A helical minibinder against SARS coronavirus non-structural protein 7

The starting design is a 63-residue minibinder that lays two helices against a largely helical surface of its target, non-structural protein 7 of severe acute respiratory syndrome coronavirus. All structures and effects described here come from computation, and none has been measured experimentally.

The target sequence is SNASKMSDVKCTSVVLLSVLQQLRVESSSKLWAQCVQLHNDILLAKDTTEAFEKMVSLLSVLLSMQGAVDINKLCEEMLDNRATLQ

The starting binder is MEEEEKKRKIKEIKRKRKELKKWLKKEMKKIREEGGSAEEMIAVMIKALRKHDKLSLEYKKIN

The binder's first helix follows the target from I71 to D80. Binder L20, L24 and M28 cover a hydrophobic strip made of target C75, M78 and L79, while binder K21 and K25 form salt bridges with target D80 and E76. On the second helix, I42 sits against target F52, M55, V56 and L59, and M45 and L49 span the space between target T12 and M78. Further along, binder R50 pairs with target D8, and binder D53 with target R82. Each mutant is made from, and compared with, the best design so far, which I call the parent.

The first mutant, I42L, is expected to reduce affinity. The parent's isoleucine lies in the hydrophobic patch around target F52 and L59, but with leucine there the binder cannot be placed reliably. The two side chains have the same size and similar chemistry, so shape is the likely issue: this patch may prefer a residue that branches next to the backbone, at the beta carbon.

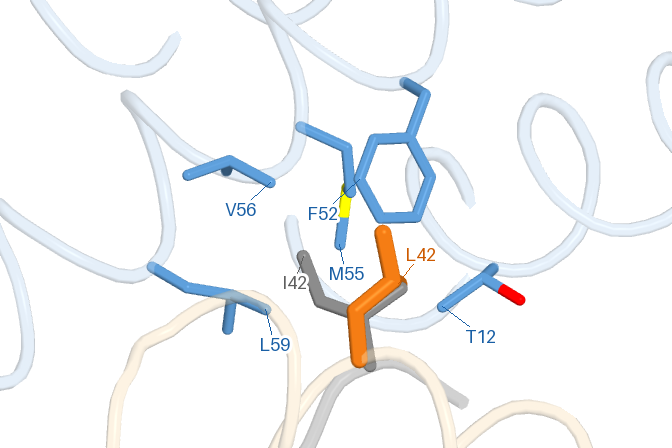
I42L beside target F52, M55, V56 and L59, with the old side chain in gray, the new one in orange and target residues in blue. Throughout, dashed lines are the polar contacts of just the one model drawn; the text counts only contacts that most of the models share.

Combining K25Q with I42K has a negative predicted effect, and the model gives no dependable pose. Glutamine lacks the charge that binder K25 offers target E76, and lysine at 42 would bring a charge into the hydrophobic patch. Burying a charge is usually costly, but the two contributions cannot be separated here.

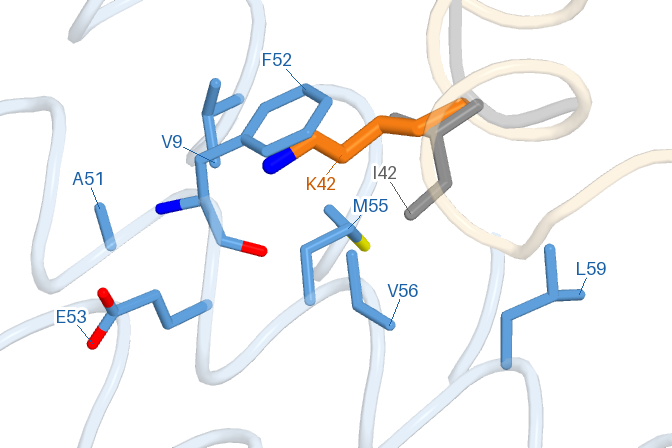
I42K, overlaid on the parent's pose, near target F52, M55, V56 and L59.

R32I on its own is expected to lower affinity. Binder R32 rests against target I71, and a hydrophobic replacement might seem a natural match, yet the mutant's position on the target becomes uncertain. Perhaps the contact depends on arginine's long reach, which isoleucine cannot supply.

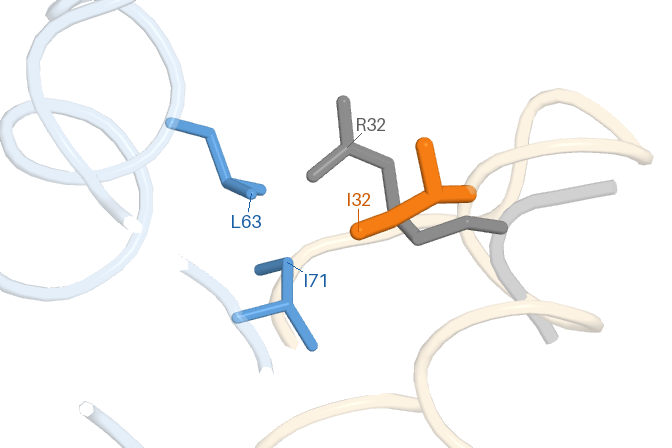
R32I with target L63 and I71.

For K25Y together with H52W, the predicted effect is negative. In the parent, K25 lies along target N72, C75 and E76, and H52 fits against target L79, R82 and A83. No trustworthy arrangement emerges for the mutant. Losing the salt bridge to E76 could be responsible, as could crowding by the larger tryptophan ring.

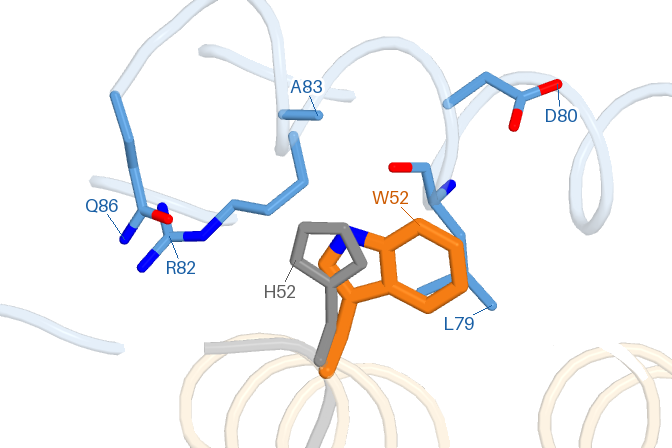
H52W among target L79, R82 and A83.

The next mutant carries K21D and R32G and is expected to bind more weakly. Binder K21 normally leans on target L79 and pairs with D80, so aspartate would put two negative charges close together. Glycine removes the side chain that meets target I71 and also tends to destabilize helices. Either could explain why the complex is no longer well defined.

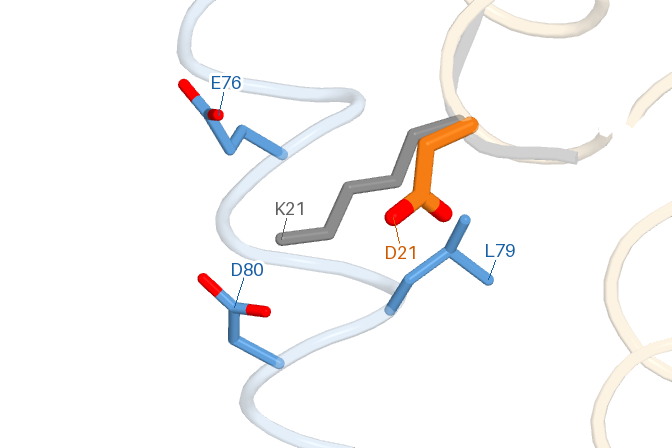
K21D, overlaid on the parent's pose, facing target E76, L79 and D80.

With K21V alone, predicted affinity falls, and the pose is again unresolved. Valine could in principle touch target L79, but it cannot form a salt bridge with D80. Since both replacements tried at 21 remove a long, positive side chain, I infer that lysine's charge or reach is useful, although both also suit a helix less well.

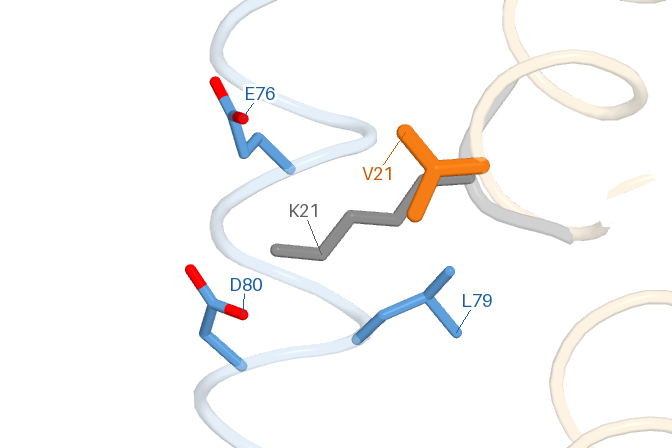
K21V, overlaid on the parent's pose, with target E76, L79 and D80.

L20V leaves predicted affinity about where it was. The leucine sits against target L79, whereas the shorter valine only grazes it, and binder L24 also loses its contact with target M78. Close packing at position 20 therefore seems dispensable in this setting. The substitution is not kept, and the starting design remains the parent.

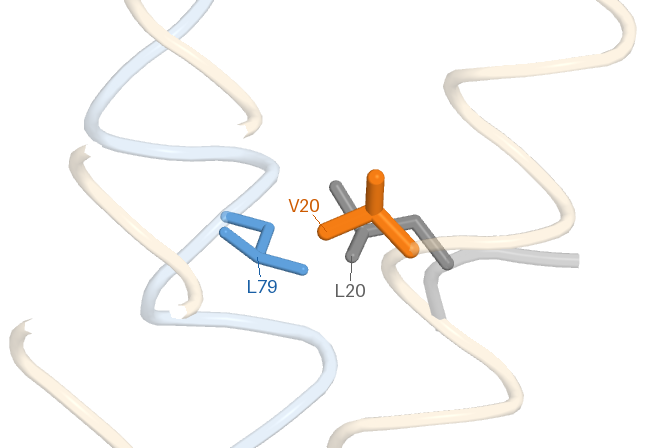
L20V next to target L79.

L24F is expected to enhance affinity greatly. Phenylalanine meets the same target residues as leucine, C75, M78 and L79, and the other change is a loss, as binder L49 no longer touches M78. The gain thus comes without new partners. Most likely the broad, flat ring covers the strip more completely, and aromatic rings generally pair well with sulfur-containing side chains like those of C75 and M78. This mutant becomes the parent, so F24 is carried forward.

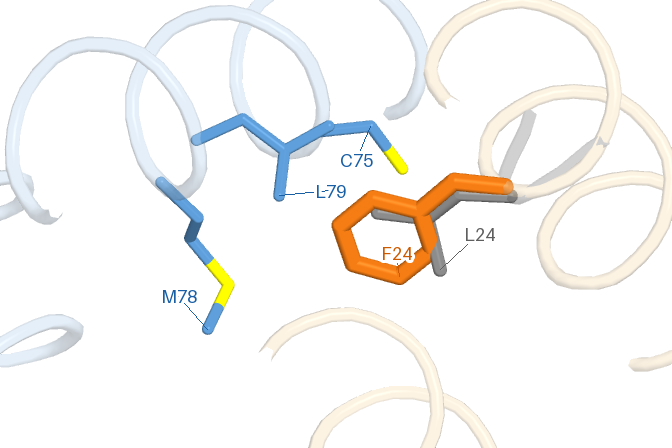
L24F against target C75, M78 and L79.

Adding R17H and I46M to this parent has a negative predicted effect. Binder R17 has no consistent target contact, and histidine only brushes target L79 and D80. Methionine at 46 keeps isoleucine's contact with target D8 and extends to V9 and T12. Meanwhile, binder M45 loses T12, and binder D53 and S56 lose their hydrogen bonds to target Q86. These losses may outweigh the added packing, though the pair alone does not tell us which substitution is at fault.

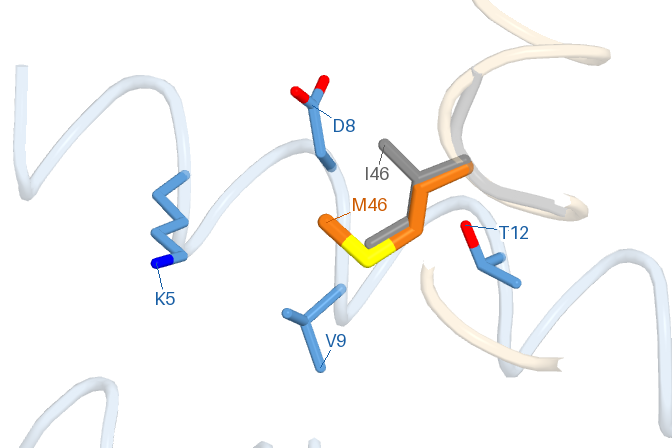
I46M beside target K5, D8, V9 and T12.

A38E is expected to reduce affinity sharply. The small alanine sits just within reach of target V56, L59 and S60, and with glutamate the binder finds no convincing placement. A carboxylate pressed toward this mostly hydrophobic surface would probably have to shed water without gaining a positive partner.

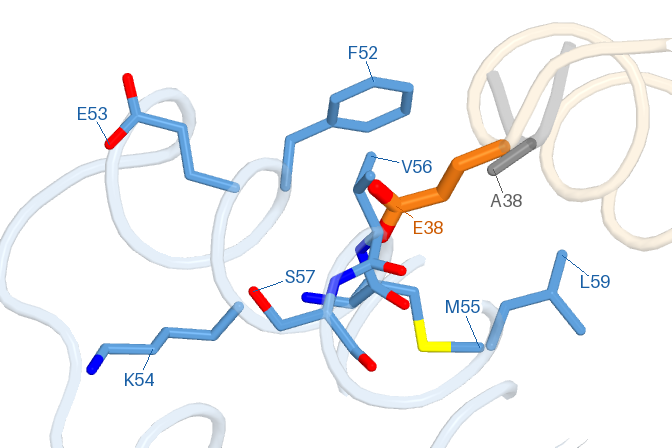
A38E, overlaid on the parent's pose, near target F52, V56 and L59.

The predicted effect of K29L with E39I is negative. Binder K29 makes glancing contact with target I71 and N72, which leucine does not maintain. Binder E39 lies against target F52 and V56 in the parent, but the binder shifts in the mutant and I39 meets target L85 instead. Binder H52 also leaves target A83, and the hydrogen bonds from binder D53 and S56 to target Q86 disappear. The extra hydrophobic surface may encourage a different, less favorable fit.

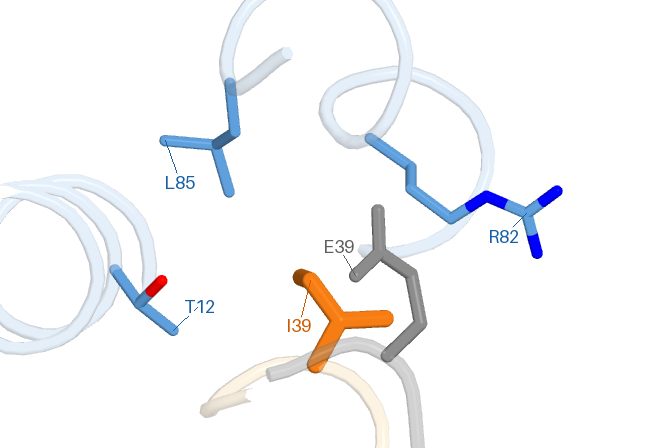
E39I with target T12, R82 and L85, the parent binder overlaid on the mutant's pose.

K25Y, now tested by itself, has a strongly negative predicted effect. The parent's lysine runs along target N72 and E76 and forms a salt bridge with the latter, while the tyrosine mutant has no reliable pose. This isolates position 25 as sensitive. All the mutants that replace K25 give up its charge and fare worse, which suggests that the pairing with E76 matters.

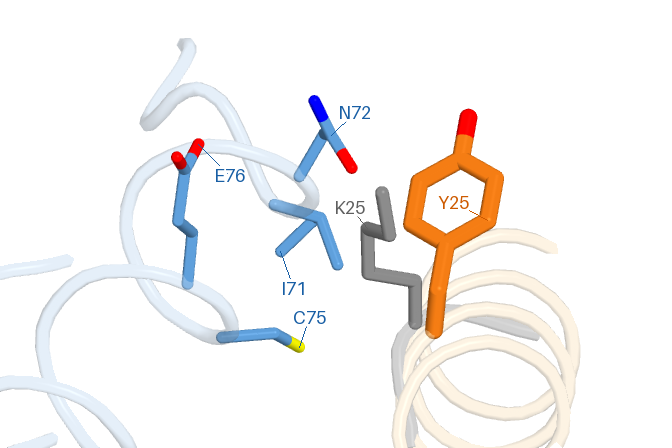
K25Y among target I71, N72, C75 and E76.

Together, F24W and R32E are expected to cause a large drop in affinity, and the model cannot settle on a complex. Tryptophan may be too bulky for the space that phenylalanine occupies over target C75, M78 and L79. However, glutamate also shortens the side chain beside target I71 and reverses its charge, and replacing R32 has been unfavorable before. We cannot conclude that tryptophan alone is harmful.

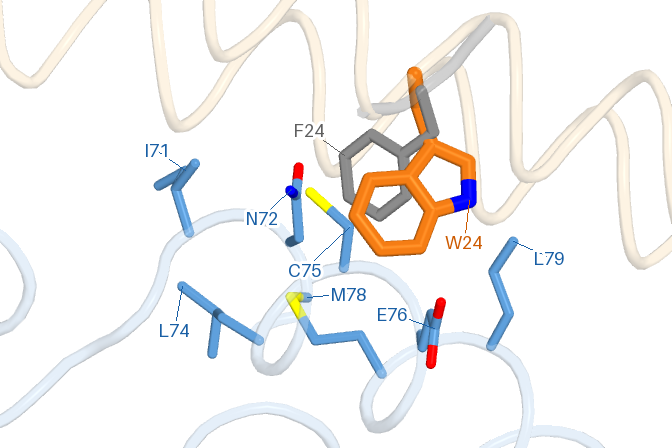
F24W, overlaid on the parent's pose, against target C75, M78 and L79.

R17H alone is expected to reduce affinity markedly, and it leaves the pose undetermined. The contacts do not explain this, since R17 has no steady partner in the parent. Longer-range attraction to nearby acidic target residues is one possibility, and helix stability another. The result does warn against blaming I46M for the earlier double mutant, which fared less badly than this one.

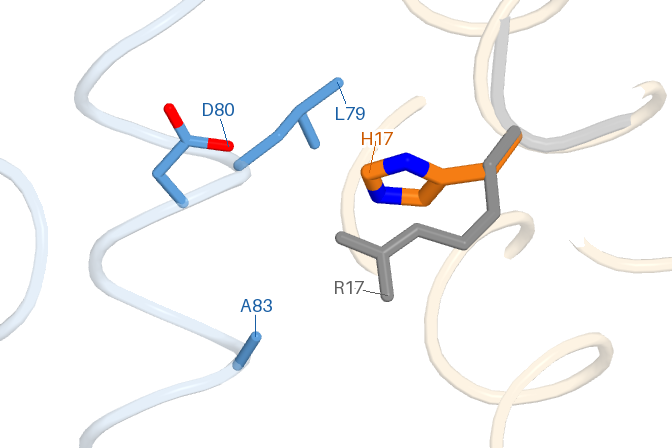
R17H, overlaid on the parent's pose, near target L79, D80 and A83.

Pairing I42V with A43E has a positive predicted effect. Valine retains isoleucine's contacts with target F52, M55, V56 and L59, consistent with a preference for beta branching at 42. Where alanine at 43 had no regular partner, glutamate forms a salt bridge with target K5 and rests against F52. Elsewhere, binder I46 picks up F52, and binder R17 now pairs with target D80. The bridge to K5 is an appealing explanation, but neither substitution is tested alone. Both are carried into the new parent.

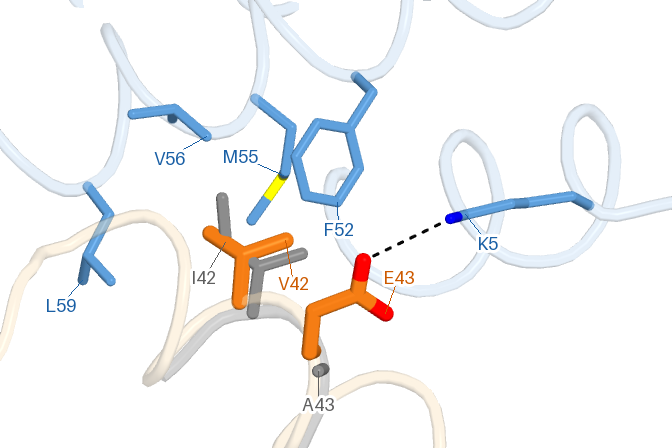
I42V and A43E with target K5, F52, M55, V56 and L59.

A38I is essentially neutral for predicted affinity. Isoleucine makes real contact with target V56, L59 and S60, which alanine scarcely reaches, but binder M41 loses L59, so one contact may simply replace another. Because a larger residue is tolerated, the trouble with A38E was more likely charge than size, although the parents differ. The substitution is not kept.

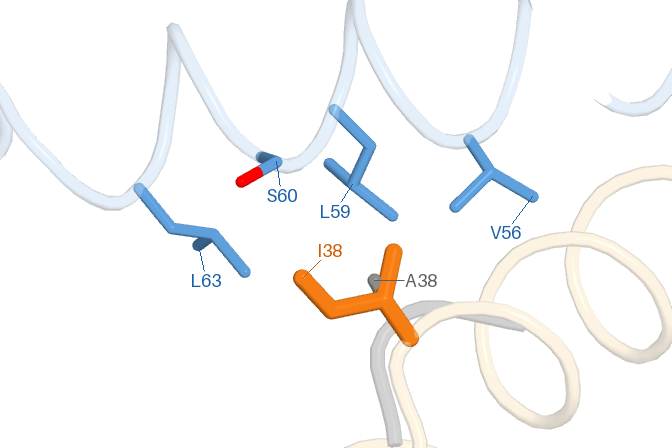
A38I beside target V56, L59, S60 and L63.

The best design overall carries L24F, I42V and A43E. Its interface is modelled with confidence, and it is expected to bind far more strongly than the starting design.

Its sequence is MEEEEKKRKIKEIKRKRKELKKWFKKEMKKIREEGGSAEEMVEVMIKALRKHDKLSLEYKKIN

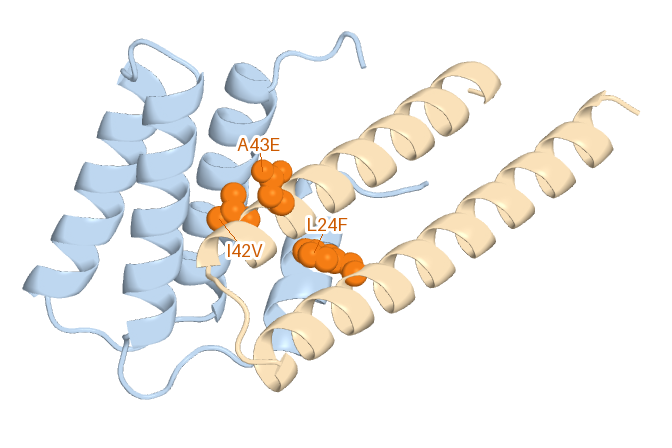
The whole final complex, with the target in pale blue, the binder in pale orange and the side chains changed by L24F, I42V and A43E as orange spheres.

The predictions favor a binder that covers two hydrophobic areas of this target with closely fitting side chains. Over target C75, M78 and L79, phenylalanine at binder position 24 gives the clearest gain, flanked by M28 and the more tolerant position 20. Over target F52, M55, V56 and L59, they favor valine or isoleucine at binder position 42, with M41, M45, I46 and L49 continuing the hydrophobic face and alanine or isoleucine acceptable at 38.

Around that core, the predictions favor complementary charges: binder R17 and K21 toward target D80, K25 toward target E76, E43 toward target K5, R50 toward target D8, and D53 toward target R82. They also favor keeping the long arginine at 32. The changes to avoid are removing the positive side chains at 17, 21 or 25, putting leucine at 42, and pointing a charge into the hydrophobic patch from 38 or, probably, 42. Trading charged residues at the rim for hydrophobic ones lowers predicted affinity in every mutant that does so.